Mutations at the interface between a minibinder and a MarR-type protein

The binder covered a largely helical surface of the target, an HTH MarR-type domain-containing protein from Actinomycetota, where arginines lay among polar and hydrophobic side chains. All structures and binding effects described here were predicted by computation, and none was measured experimentally.

Target sequence: MPPYYVQMEGIIGGRTASDTPGLDIAEQRAWQNFLDAGLRMYATMNRTLVDEHRLTLNDVRLLDLLARSSTGSARMGDLAEALMSLPSRVTRQIHRLEKQGLVVRGASPDDGRGVVARITAEGRESLSAAMQTYGGAVRSHFLDKLTRAQISAMGENCRRISEPLKSGVPSAKIGRV

Starting sequence of the 67-residue minibinder: SIQFFEDLVDDQGEDSTPAWVLEVADLFLHGVRKRMEATGETSMTEDEEEVLRRIQELYAEQLRKAQ

The binder met this surface with its first two helices and the loop between them. Each design carried one mutation in the binder and was compared with the template, meaning the best design up to that point.

The p.Ser1Asp design came out ahead in the prediction and became the template. Both serine and aspartate only grazed target Arg54 from the binder's N terminus. A negative charge near that arginine may have been favorable, although no new contact explained the gain.

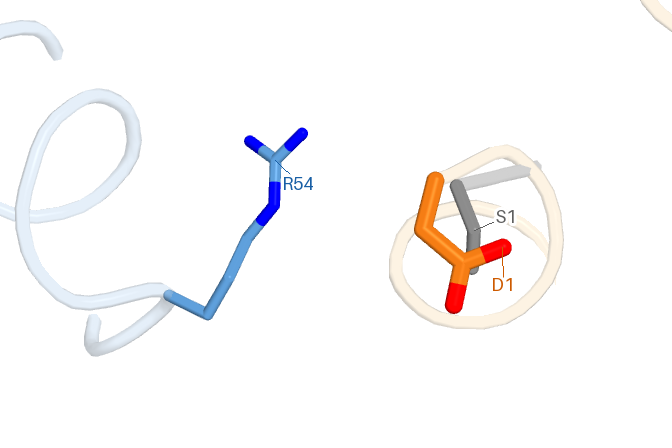
Binder p.Ser1Asp near target Arg54, with the old side chain gray, the new one orange and the target residue blue. Dashes in these pictures mark polar contacts in a single prediction; the text goes by what most predictions agree on, which may be fewer bonds.

With p.Leu27Asp, predicted binding was far weaker. The leucine, in the binder's second helix, had rested against target Asn46, Arg47 and Val50, whereas the variant could not be placed reliably. Burying a carboxylate there probably cost more than the nearby arginine could repay.

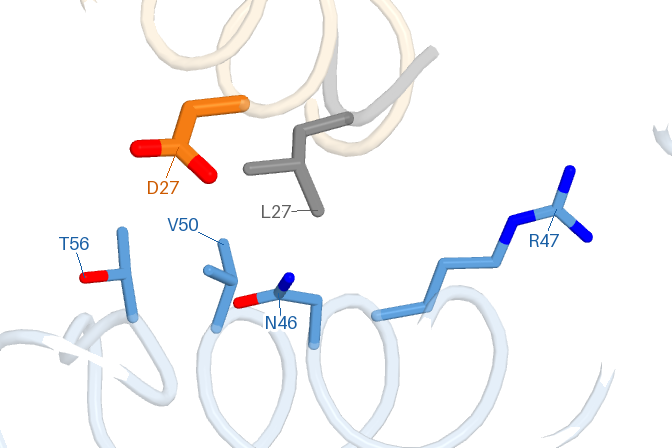
Binder p.Leu27Asp overlaid on the template's pose, with target Asn46, Arg47, Val50 and Thr56.

The mutation p.Lys34Gly was predicted to be very damaging. The lysine had formed a salt bridge with target Asp51, and no dependable binding mode emerged without it. Glycine removed the charge and may also have loosened the second helix.

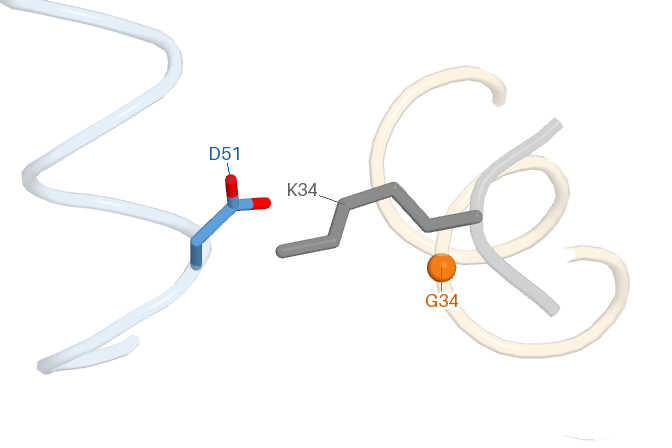
Binder p.Lys34Gly overlaid on the template's pose, with target Asp51.

In the first helix, p.Leu8Met made the modelled interaction weaker. Leucine had touched target Thr56 and Arg96, while methionine kept only Arg96. The binder shifted, bringing its Asp11 against target Arg92. The branched leucine probably fitted the site better than the flexible methionine.

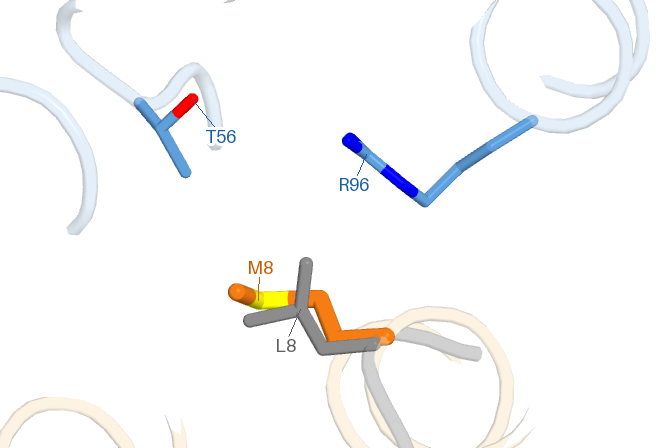
Binder p.Leu8Met with target Thr56 and Arg96.

The p.Phe4Tyr design came out behind in the prediction. Either ring lay against target Val50 and Arg54, but the binder moved, separating its Phe5 from target Val50 and ending the packing of its Asp7 against target Arg96. Making room for the hydroxyl may have displaced the first helix.

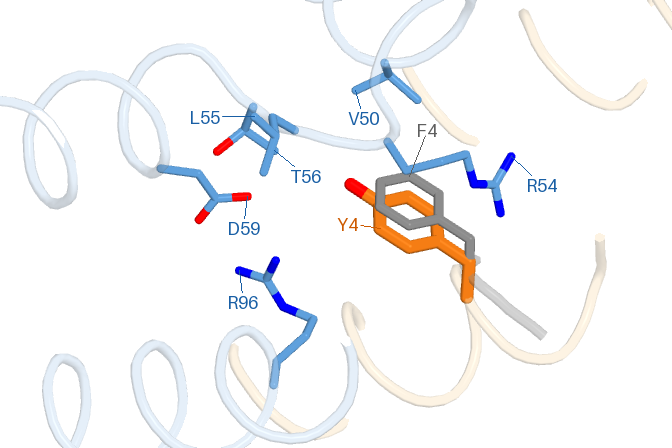
Binder p.Phe4Tyr with target Val50, Arg54, Arg96 and their neighbors.

The mutation p.Glu23Ser was expected to hurt greatly. Glutamate had reached from the second helix to lean on target Tyr42 and hydrogen-bond with it. Serine, apparently too short to do the same, merely brushed target Tyr4. The binder also shifted, and its Phe5 left target Val50.

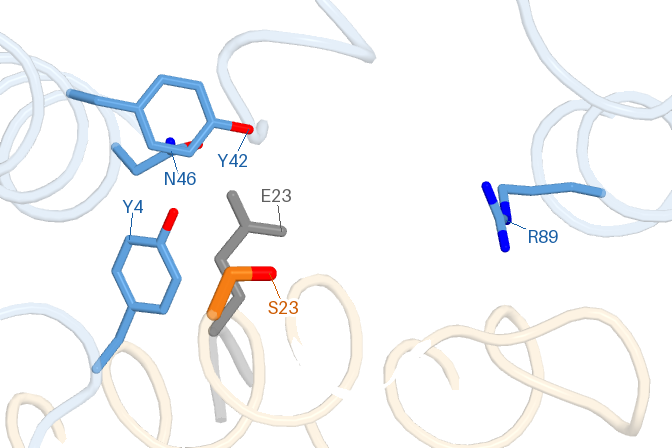
Binder p.Glu23Ser with target Tyr4, Tyr42, Asn46 and Arg89.

With p.Asp11Glu, the modelled interaction got stronger, and this design became the template. The first-helix residue kept its backbone hydrogen bond to target Arg92 and its salt bridge with target Arg96. Its packing moved from Arg96 to target Arg92 and Gln93, and it hydrogen-bonded to the Gln93 backbone. Elsewhere, binder Leu22, Leu29 and Leu52 gained contact with target Met8, Tyr5 and Tyr4, respectively. The extra methylene plausibly improved reach while preserving the charge pair.

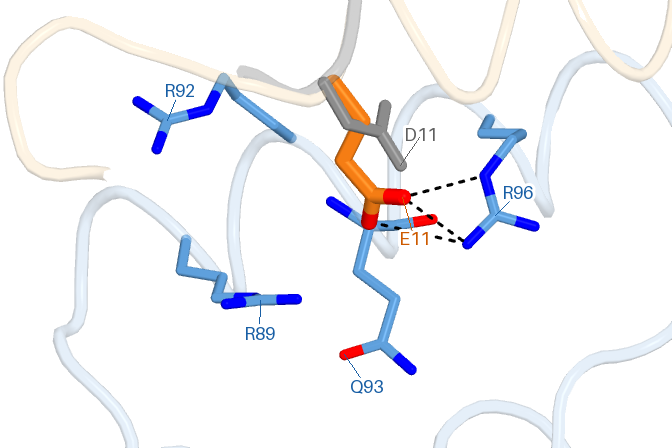
Binder p.Asp11Glu with target Arg89, Arg92, Gln93 and Arg96.

The p.Leu27Ser design fell far behind in the prediction. Leucine's fit against target Asn46, Arg47 and Val50 gave way to an uncertain placement of the binder. Since neutral serine fared poorly, as aspartate had, the loss of hydrophobic bulk was a likely common cause.

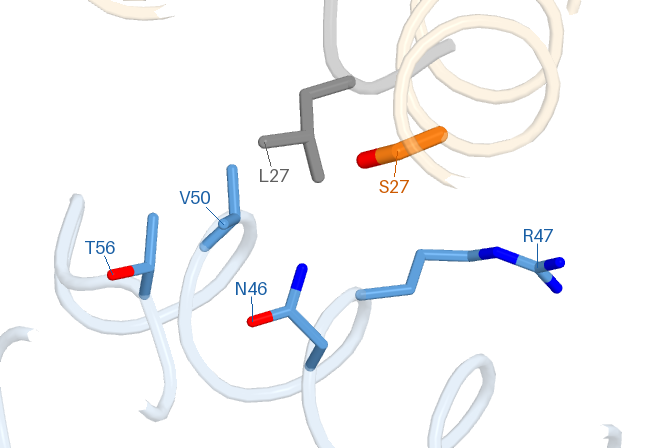
Binder p.Leu27Ser with target Asn46, Arg47, Val50 and Thr56.

Predicted binding was weaker with p.Ala25Ile. The second-helix alanine had sat against target Tyr4, but isoleucine found no consistent partner. Binder Phe5 and Leu52 lost their packing, and binder Glu11 lost its bond to target Gln93 while nearing the like-charged target Asp59. Binder Trp20 did gain contact with target Asn58, but the added bulk seemed to disturb the wider fit.

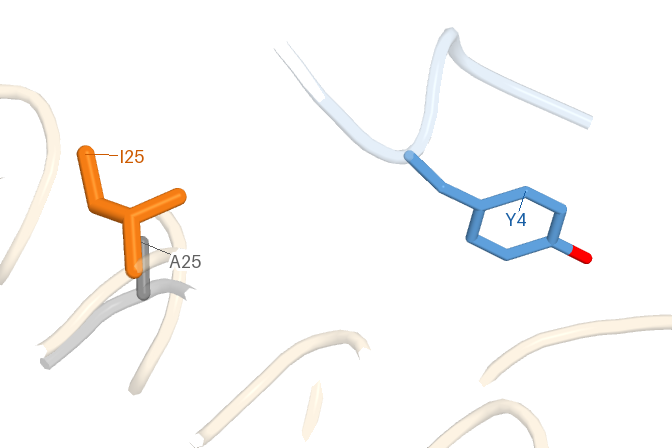
Binder p.Ala25Ile with target Tyr4.

The mutation p.Leu22Ala was predicted to be severely damaging. In this template, the second-helix leucine nestled against target Tyr4 and Met8, and the alanine variant had no reliable bound arrangement. This template may have depended on hydrophobic contact with the target's N-terminal segment.

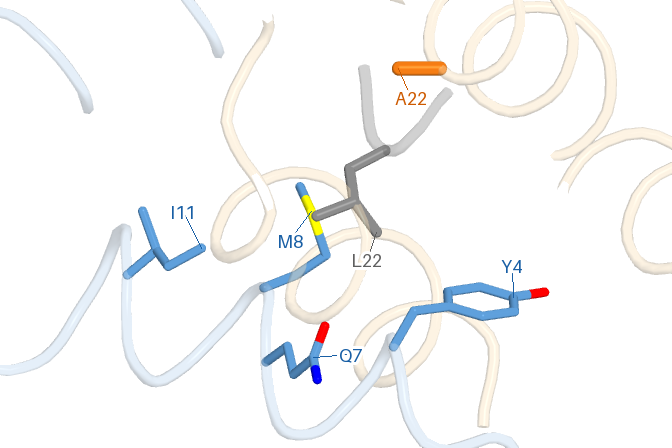
Binder p.Leu22Ala overlaid on the template's pose, with target Tyr4, Gln7, Met8 and Ile11.

The mutation p.Arg33Ile was predicted to be tolerated, with no clear gain, so the template was kept. The second-helix arginine had been close to the like charge of target Arg47, while isoleucine made no lasting contact. Any relief of repulsion may have been offset elsewhere, as binder Glu11 lost its bond to target Gln93 and binder Leu29 and Leu52 left target Tyr5 and Tyr4.

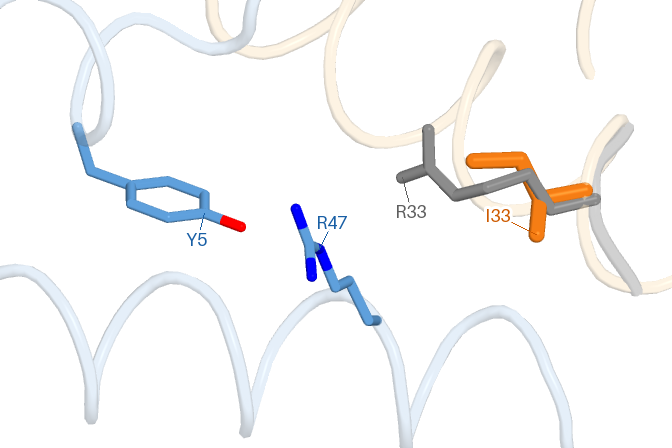
Binder p.Arg33Ile with target Tyr5 and Arg47.

With p.Leu27Lys, the modelled interaction got much weaker. No trustworthy arrangement replaced leucine's packing against target Asn46, Arg47 and Val50. Acidic, neutral polar and basic replacements had all fared badly, suggesting that this patch required a nonpolar side chain.

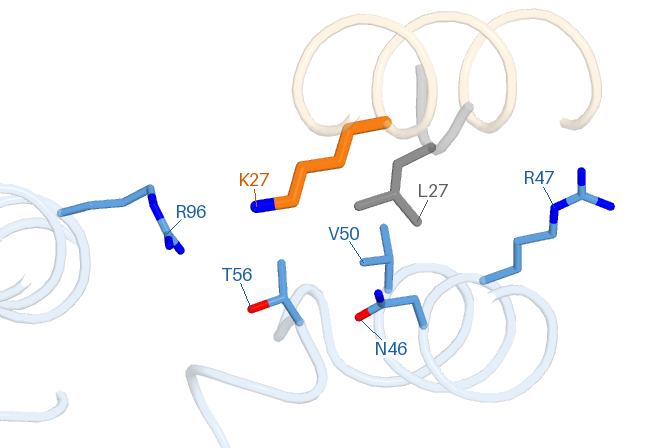
Binder p.Leu27Lys overlaid on the template's pose, with target Asn46, Arg47, Val50, Thr56 and Arg96.

The p.Lys34His design came out far behind in the prediction. Lysine had both touched target Asp51 and paired with its charge, whereas the variant's position on the target was uncertain. Histidine is shorter and mostly neutral, so, like glycine, it probably could not supply the salt bridge.

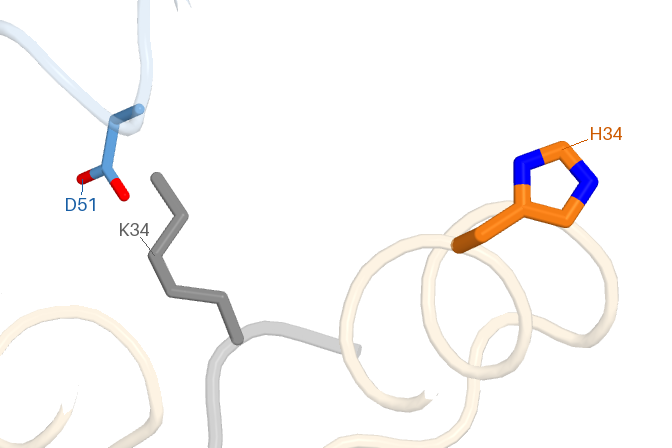
Binder p.Lys34His overlaid on the template's pose, with target Asp51.

The mutation p.Trp20Asn was expected to help and was carried into the template. Both side chains lay against target Arg89 from the second helix. With asparagine, however, the binder's loop also engaged that arginine, through hydrogen bonds from Gln12 and Ser16 and packing by Asp15. Removing the bulky ring may have allowed this, outweighing the loss of binder Glu11's bond to target Gln93 and of binder Leu52 and Gln56 contacts with target Tyr4.

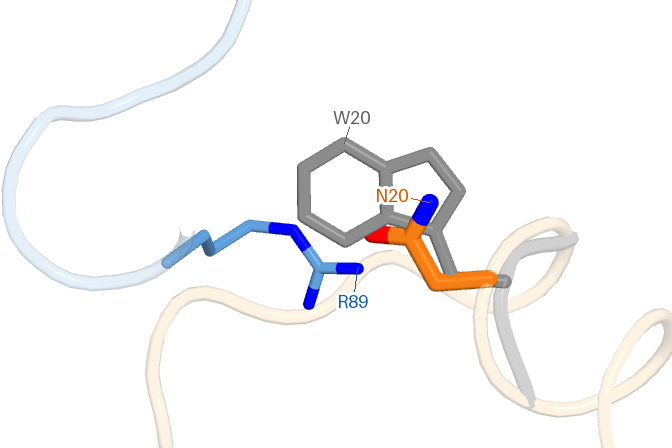
Binder p.Trp20Asn with target Arg89.

After p.Phe4Gln, predicted binding was weaker. Glutamine preserved phenylalanine's contact with target Arg54 but not with target Val50. Together with the tyrosine result, this suggested a preference for a wholly nonpolar ring.

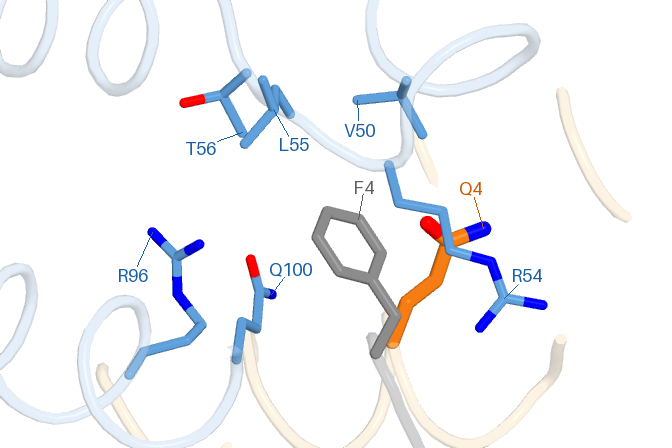
Binder p.Phe4Gln with target Val50, Arg54 and their neighbors.

When p.Leu22Ala was made in the current template, predicted binding was essentially unchanged, and the mutation was not kept. Neither leucine nor alanine held a consistent target contact. The earlier heavy penalty therefore probably reflected packing against target Tyr4 and Met8 that this template no longer relied on.

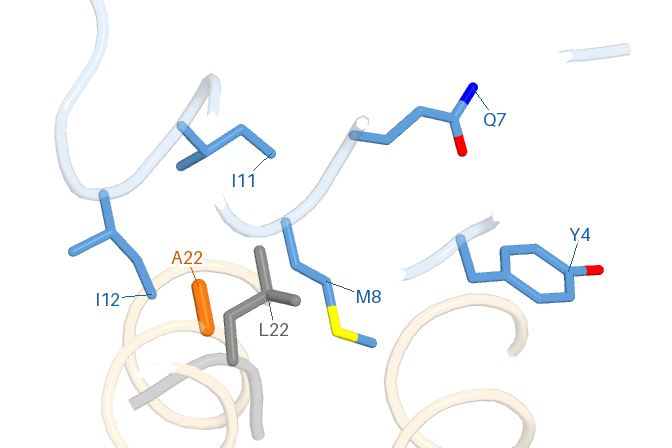
Binder p.Leu22Ala with target Tyr4, Gln7, Met8, Ile11 and Ile12.

The p.Glu14Asp design came out level in the prediction and did not replace the template. Neither acid steadily engaged the target from this loop position, so shortening the side chain while keeping its charge presumably mattered little.

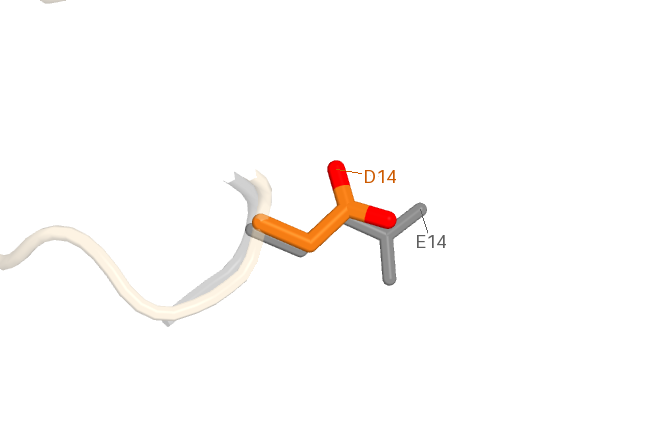
Binder p.Glu14Asp, with no target residue near enough to be drawn.

The mutation p.Asp26Arg was predicted to be highly damaging. The second-helix aspartate had formed a salt bridge with target Arg47, whereas arginine lay against target Ile12. Binder Asp15 and Asn20 also lost their packing against target Arg89, and binder Glu23 lost its hydrogen bond to target Tyr42. Reversing the charge likely turned attraction into repulsion and unsettled these other contacts.

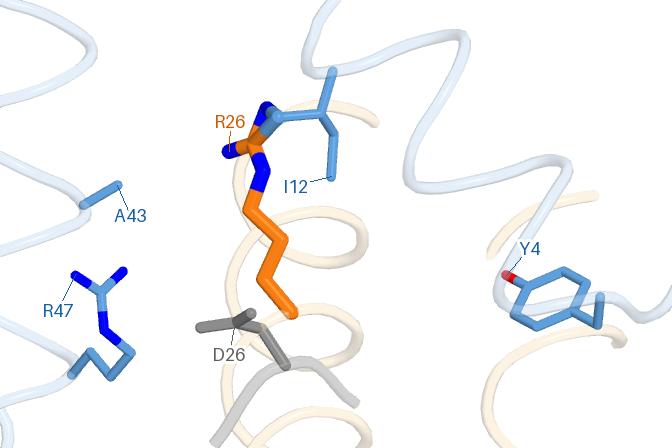
Binder p.Asp26Arg with target Tyr4, Ile12, Ala43 and Arg47.

The best design overall combined p.Ser1Asp, p.Asp11Glu and p.Trp20Asn. It came out far ahead of the starting design in the prediction, and its interface was modelled with confidence.

Final sequence: DIQFFEDLVDEQGEDSTPANVLEVADLFLHGVRKRMEATGETSMTEDEEEVLRRIQELYAEQLRKAQ

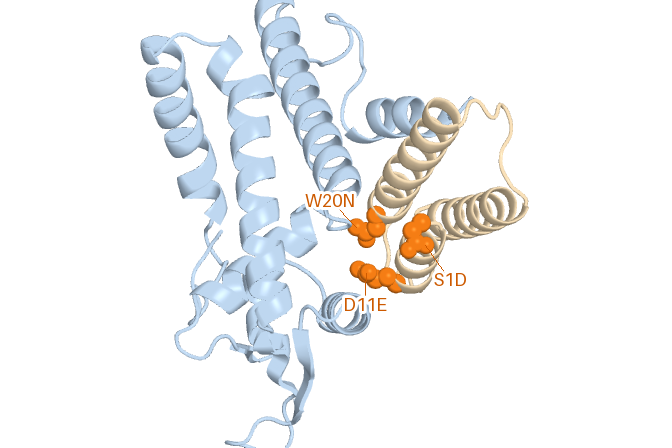
The final complex, with the target pale blue, the binder pale orange and the side chains that differ from the start as orange spheres.

For this target, the predictions favored a hydrophobic center bordered by complementary charges. Binder Phe4 and Leu27 covered the area around target Val50, while binder Leu8 lay against target Thr56 and Arg96, and each was preferred to every replacement tried. Around them, the favored binder residues were Glu23 to reach target Tyr42, Asp26 opposite target Arg47, Lys34 opposite target Asp51, and the longer acid Glu11 opposite target Arg96. They also favored an acidic first residue and a small polar Asn20, with the binder's loop gathered around target Arg89.

The predictions argued against polar groups at binder positions 4 and 27, methionine at 8, a short side chain at 23, added bulk at 25, and breaking the charge pairs at 26 and 34. Positions 14 and 33 accepted the substitutions tried, whereas Leu22 could be trimmed only in a template where it had no steady contact with the target.